Biochemist: The target is ADP-ribose pyrophosphatase from Actinomycetaceae: MTELVDVRDDEHARLVRSSEHYHGHILDVVADDIELASTGASITREYIRHDDAVGILAVRDGAAGEEVLLIRQYRHPVRSLLWEIPAGLLDIEGEDKAVAAARELGEETDYEAESLTPLASFYTSPGCSDELLHVYLARGVSPSLSNFAREDEEAEIETHWFPFEDVAAAVLAGKLHSPSLVVAVLAYATNR

The starting design is an 84-residue minibinder: RLTIEEGIRRAEELARASRELGADISNAERLLEEFKRAYAAGELTEKQSRLALFKFFKRVRRVLIGSGNSELWKRYKRDYAALV

Backbone model:
């Protein structure tokens, strides 16, 4: 039976050996030697072992329609300043994902939300990483903290509210490249 | 789960250890001092206090990872997690 659903398949291959080829400050690179169950073929797969993540599409009503909260940061691997949704790692064991999303929204932007609900999820780069990113839609968004939160303006991270329609148009025009932003914006555009 | 006062003590320990390694955590230290003042004055809810501590730890993490001092961060990651 063919179903349009992705399936975890722990029996598709047998792990023969796992080797850590690089242990860095922020990532590990591993090589798995595996044997395919269907053919017995031996192959090696290299990938980045990574925590899963949350991203937050924060939406508010503006004078000319809905607005979304974006951050801009330098991403060295692509030598670019990217506009992104606020995001962070699920690196606290046992923490609920919606709770983590609320925490990361506050940590990154000093905003809080009345509700956070699942919007979309996706593997960020399944050919070379095991990271799954969960996008949450945040509503009832308001500033959460006093003056000490605003010193982030001197950091490398900039925050800004944009009209949703401008962001969606920029995504479709190929002007915005962060995968979490692209997925969040298109998922929200489809469901609204 | 850490109390806010325990979280402050752990934040102060991390700040001291980071300075001893020569990490530039001045931005995070300003946040911590402003938070401590507001907390002592009774101006913050528990939720706001935890958020301020989360921000502090995340700012220091960013500096430590970026300066090649991830081993120090690993020692304090449990304190960060315990604020949840």
């Amino acid at each position: 039976m063919t179903e349009l659903v992705d399936v975890r398949d722990d029996e598709h291959a047998r792990l023969v050996r796992s080797s850590e080829h690089y242990h860095g400050h922020i990532l590990d690179v591993v090589a798995d030697d595996i044997e395919l169950a269907s053919t017995g073929a031996s192959i090696t797969r290299e990938y980045i072992r990574h925590d899963d993540a949350v991203g937050i599409l924060a939406v508010r009503d503006g004078a000319a329609g809905e607005e979304v909260l974006l951050i801009r940061q330098y991403r060295h691997p692509v030598r670019s300043l990217l506009w992104e949704i606020p995001a962070g790692l699920l690196d606290i064991e046992g923490e609920d994902k919606a709770v983590a999303a609320a925490r990361e929204l506050g940590e990154e932007t000093d905003y809080e939300a009345e509700s956070l609900t699942p919007l979309a999820s996706f593997y960020t780069s399944p050919g070379c990483s095991d990271e799954l990113l969960h996008v949450y839609l945040a509503r009832g968004v308001s500033p959460s903290l006093s003056n000490f939160a605003r010193e982030d303006e001197e950091a490398e991270i900039e925050t800004h509210w944009f009209p949703f329609e401008d962001v969606a148009a920029a995504v479709l025009a190929g002007k915005l490249h962060s995968p979490s932003l692209v997925v969040a914006v298109l998922a929200y555009a489809t469901n609204r | 789960r850490l109390t806010i006062e325990e979280g402050i003590r752990r934040a102060e320990e991390l700040a001291r250890a980071s300075r001893e390694l020569g990490a530039d955590i001045s931005n995070a230290e300003r946040l911590l001092e402003e938070f401590k003042r507001a907390y002592a004055a009774g101006e913050l809810t528990e939720k706001q206090s935890r958020l301020a501590l989360f921000k502090f730890f995340k700012r220091v993490r960013r500096v430590l990872i970026g300066s090649g001092n991830s081993e120090l961060w690993k020692r304090y990651k449990r304190d960060y997690a315990a604020l949840v």

Where do they meet?

Structural biologist: Binder helix 3 lies against the target's acidic Glu104, Glu107 and Asp110. Helix 2 meets target Phe148, and helix 4 reaches target His25 and Ile92. All structures and effects on binding here are computed predictions, not measurements.

Biochemist: What happens with the binder mutations Glu20Arg and Glu34Arg?

Structural biologist: Glu20 has no lasting contact, while Glu34 rests on target Phe148. Predicted binding is about the same, so the start remains the running best. Arg34 also rests on that ring, suggesting the contact tolerates either charge.

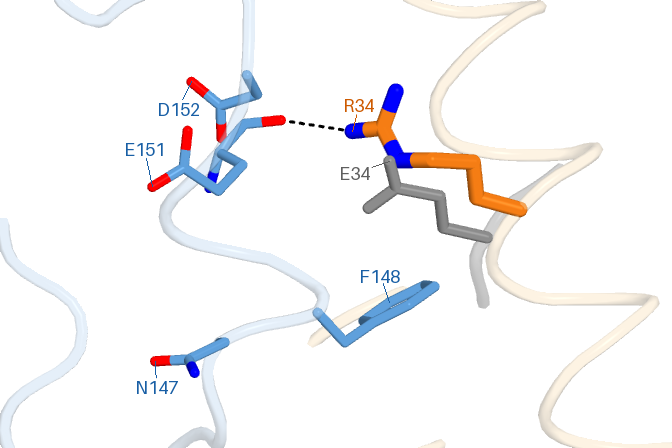
Glu34Arg near target Phe148 and Glu151, with the old side chain gray, the new orange and target residues blue. In every panel, a dashed line is a polar contact in that particular model; some don't hold up in repeat predictions, and the text doesn't count them.

Biochemist: And Arg59Tyr with Arg62Tyr?

Structural biologist: Arg59 grazes target Ala149 and Asp152, and Arg62 target Glu108 and Ile157. Predicted binding is far weaker. The variant has no reliable placement, and those faint contacts don't explain why.

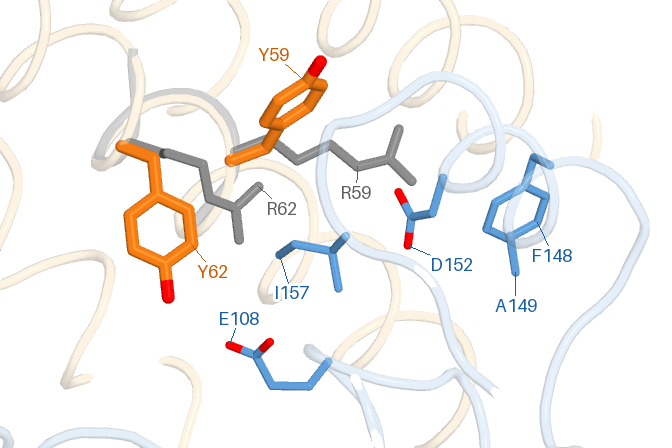
Arg59Tyr and Arg62Tyr overlaid on the earlier pose, near target Glu108 and Asp152.

Biochemist: What about Glu13Arg and Leu51Gln?

Structural biologist: Glu13 has no regular target partner; Leu51 sits against target Gly106 and Leu145. Predicted binding hardly changes, and neither is kept. Gln51 hydrogen-bonds to target Ser144, perhaps offsetting the lost packing.

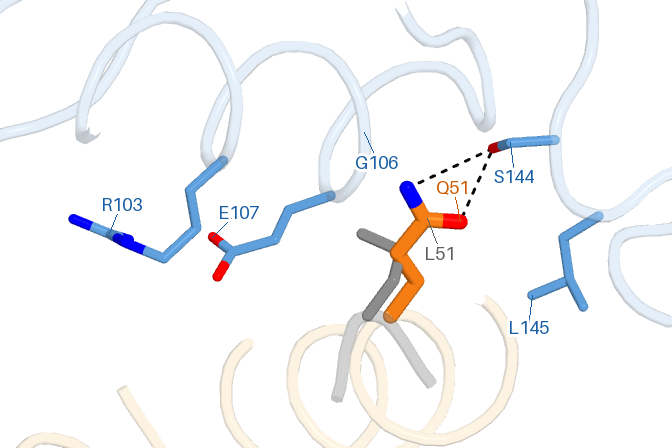
Leu51Gln beside target Gly106, Ser144 and Leu145.

Biochemist: How do Lys74Asn and Lys77Arg fare?

Structural biologist: Lys74 brushes target His23, and Lys77 leans on target Asp91. The pair makes predicted binding much weaker. No dependable complex emerges, and either mutation could be responsible.

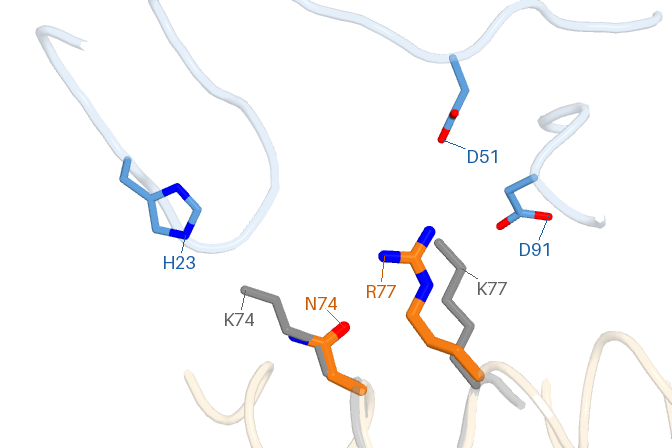
Lys74Asn and Lys77Arg overlaid on the earlier pose, near target His23 and Asp91.

Biochemist: And Glu34Gln with Trp73Phe?

Structural biologist: Glu34 touches target Phe148, while Trp73 lacks a steady contact. Predicted binding is stronger, making this the running best. Gln34 adds a hydrogen bond to the backbone of target Ala149, and Phe73 replaces binder Ser70 against target His25. Either could supply the gain.

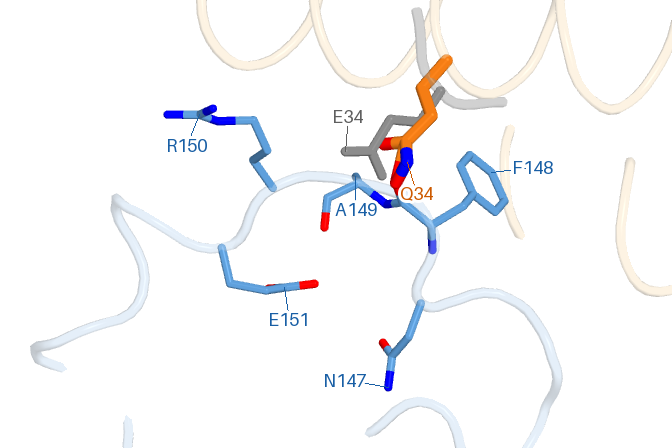
Glu34Gln beside target Phe148 and Ala149.

Biochemist: What does Leu51Ser do?

Structural biologist: Leu51 now lies against target Gly106 and Glu107. Predicted binding weakens, so leucine stays. Ser51 holds no contact; since glutamine was tolerated, serine is probably too short.

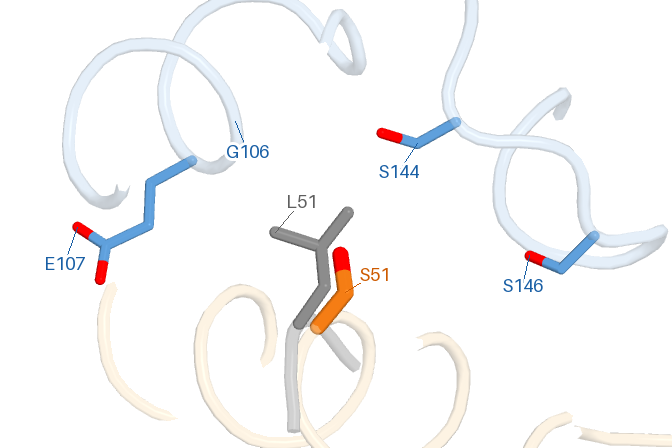
Leu51Ser near target Gly106 and Glu107.

Biochemist: What about Ala52Val with Arg59Glu?

Structural biologist: Ala52 touches target Phe148, and Arg59 now forms a salt bridge with target Glu153. Predicted binding strengthens, and both carry forward. Val52 spans target Leu145 and Phe148, while Glu59 pairs with target Arg150, which binder Asn27 and Leu31 also engage. Together they may hold this target loop more snugly.

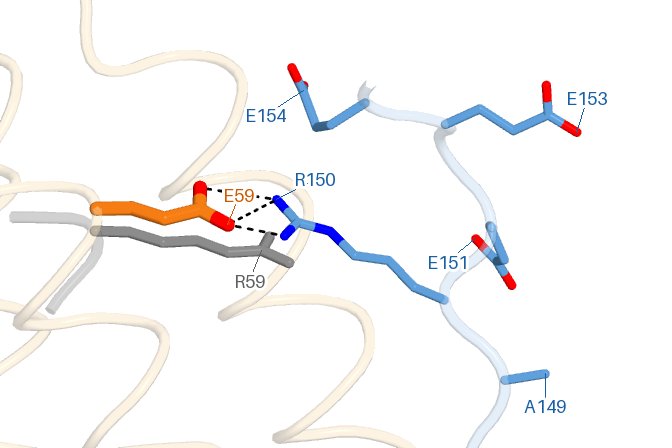
Arg59Glu near target Arg150 and Glu153.

Biochemist: And Arg61Glu?

Structural biologist: Arg61 only skims target Ile26 and Leu89. Predicted binding is far weaker, with no trustworthy pose. Those contacts don't explain it, though added negative charge may be unwelcome near this acidic surface.

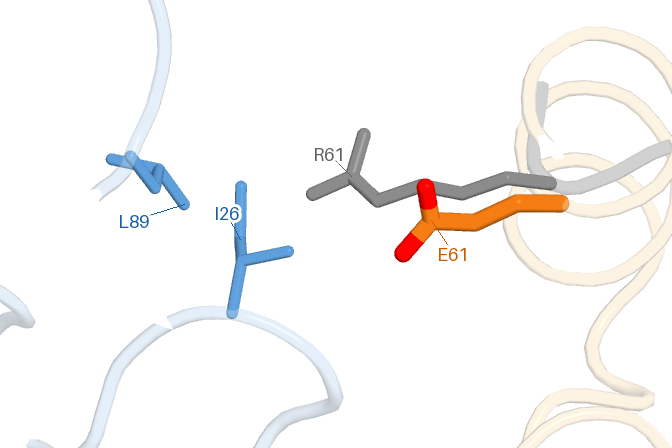
Arg61Glu overlaid on the earlier pose, near target Ile26 and Leu89.

Biochemist: How does Phe54Arg fare?

Structural biologist: Phe54 lies across target Arg103 and Glu107. Predicted binding is far stronger, giving a new running best. Arg54 keeps both contacts and adds a salt bridge to that glutamate. Its long stem probably preserves the packing while its tip complements the charge.

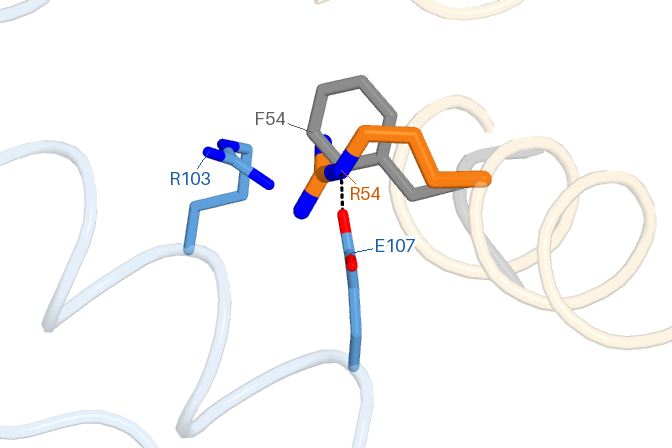
Phe54Arg beside target Arg103 and Glu107.

Biochemist: What about Glu29Ser and Ser70Asp?

Structural biologist: Glu29 has no persistent contact, and Ser70 now just reaches target His25. The variant has stronger predicted binding and becomes the running best. Ser29 stays unengaged, but Asp70 and the backbones of binder Leu64 and Gly66 hydrogen-bond to that histidine. This network is a plausible cause, though neither mutation is isolated.

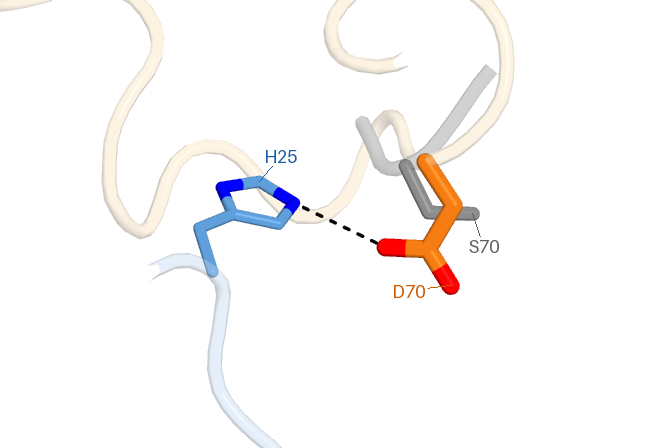
Ser70Asp beside target His25.

Biochemist: And Glu43Ser with Lys55Tyr?

Structural biologist: Glu43's backbone hydrogen-bonds to target Asn147. Lys55 touches target Glu107 and pairs with target Asp110, close to the target's like-charged Arg150. Predicted binding becomes much weaker. Ser43 loses its contact, and although Tyr55 packs broadly and hydrogen-bonds to the aspartate, binder Asn27 and Glu59 let go of the arginine. Extra packing apparently cannot replace the lost salt bridges.

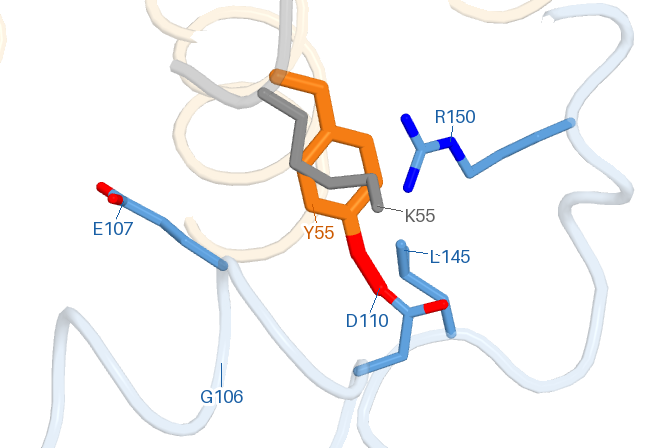
Lys55Tyr among target Glu107, Asp110 and Arg150.

Biochemist: What do Gln34Arg and Ile65Gln do?

Structural biologist: Gln34 lies along the target's Phe148 loop, bonding to its backbone at Ala149 and Glu151; Ile65 touches target Ile26. Predicted binding is essentially unchanged, so the running best stands. Gln65 keeps its contact. Arg34 gains a salt bridge to target Glu151 as binder Arg37 loses one, possibly an even trade.

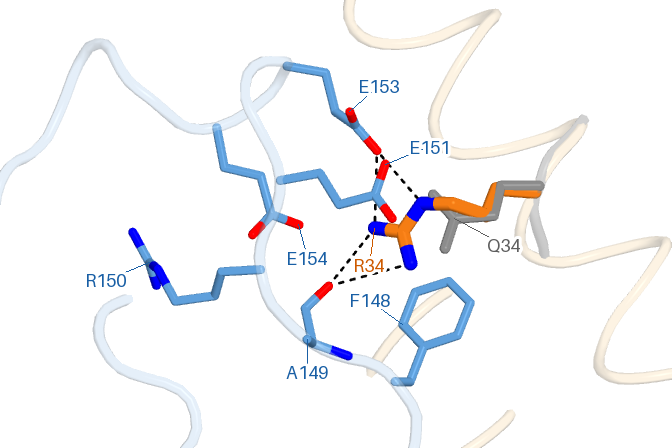
Gln34Arg beside target Phe148, Ala149 and Glu151.

Biochemist: And Gln34Trp with Ile65Thr?

Structural biologist: The old residues again meet the target's Phe148 loop and Ile26, respectively. Far weaker predicted binding follows, without a credible pose. Tryptophan may crowd the loop, but threonine could also contribute.

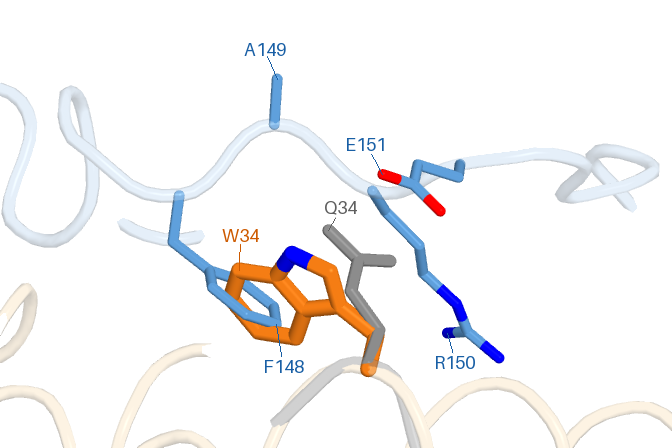
Gln34Trp overlaid on the earlier pose, near target Phe148 and Glu151.

Biochemist: What about Leu44Tyr and Lys58Phe?

Structural biologist: Leu44 rests on target Phe148, and Lys58 bridges target Glu104 and Glu107, near target Arg103. Predicted binding is much weaker, and the binder's placement is uncertain. Losing the salt bridges is a likely cost, though the bulkier tyrosine may matter too.

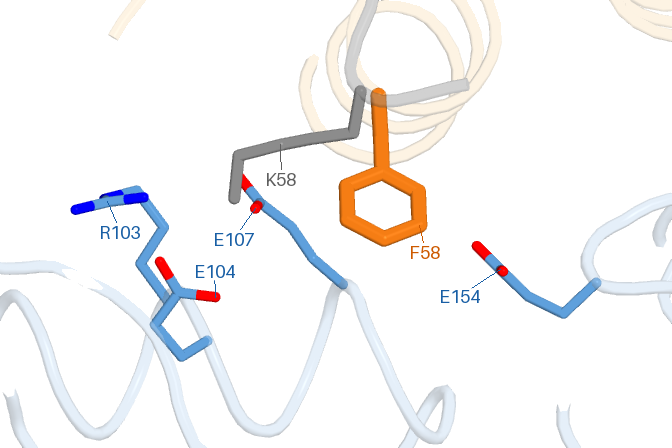
Lys58Phe near target Arg103, Glu104 and Glu107.

Biochemist: How do Leu31Arg and Ser67Asn fare?

Structural biologist: Leu31 nestles against target Phe148 and Arg150, while Ser67 grazes target His25. Predicted binding weakens sharply. Asn67 still grazes the histidine, but Arg31 merely brushes target Asp152 and Glu154, and neighboring bonds to target Arg150 and Glu151 disappear. A positive charge probably fits poorly against the target's arginine.

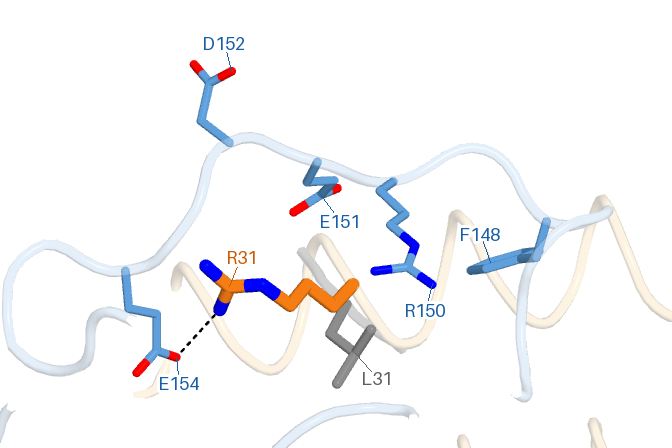
Leu31Arg near target Phe148, Arg150 and Asp152.

Biochemist: And Phe35Met with Arg54Asn?

Structural biologist: Phe35 lightly touches target Phe148; Arg54 lies against target Arg103 and pairs with target Glu107. Predicted binding is weaker. Met35 remains peripheral, while Asn54 touches and hydrogen-bonds to the glutamate without a salt bridge, suggesting that charge and reach matter here.

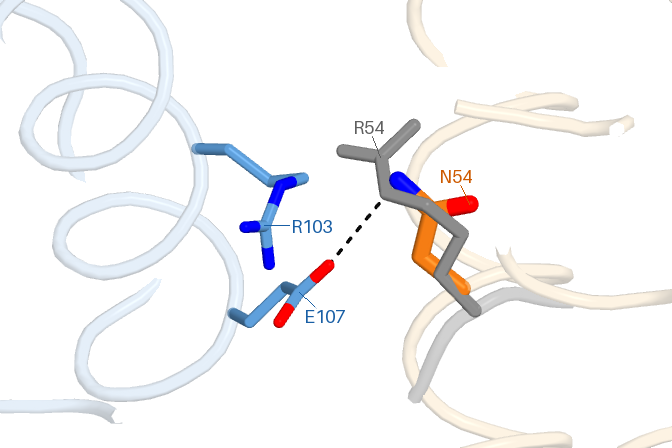
Arg54Asn beside target Arg103 and Glu107.

Biochemist: Which design is best overall?

Structural biologist: The one carrying Glu29Ser, Glu34Gln, Ala52Val, Phe54Arg, Arg59Glu, Ser70Asp and Trp73Phe. Its interface is confidently modelled, with predicted binding far stronger than at the start: RLTIEEGIRRAEELARASRELGADISNASRLLEQFKRAYAAGELTEKQSRLVLRKFFKEVRRVLIGSGNDELFKRYKRDYAALV

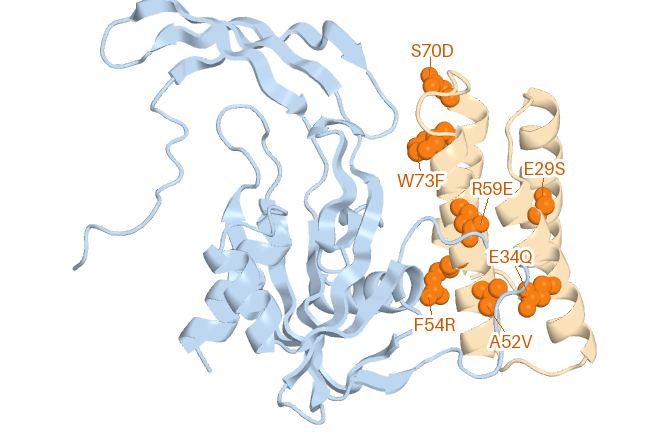
The final complex, with the target pale blue, the binder pale orange and mutated side chains as orange spheres.

Biochemist: So what does this target want from a binder?

Structural biologist: The predictions favor long, positive side chains at binder positions 54, 55 and 58, facing target Glu104, Glu107 and Asp110. Arg54 has the clearest support, since most other mutations come in pairs.

Around target Leu145 and Phe148, they favor nonpolar packing from binder Leu31, Leu44, Leu51 and Val52. Binder Gln34 bonds to that loop's backbone, and Glu59 complements target Arg150. At target His25, the favored partners are aromatic Phe73 and hydrogen-bonding Asp70.

On the binder, the predictions argue against a small side chain at 51 or an acid at 61. Less certainly, they disfavor aromatics replacing Lys55 or Lys58, arginine at 31, tryptophan at 34 and a short, neutral residue at 54.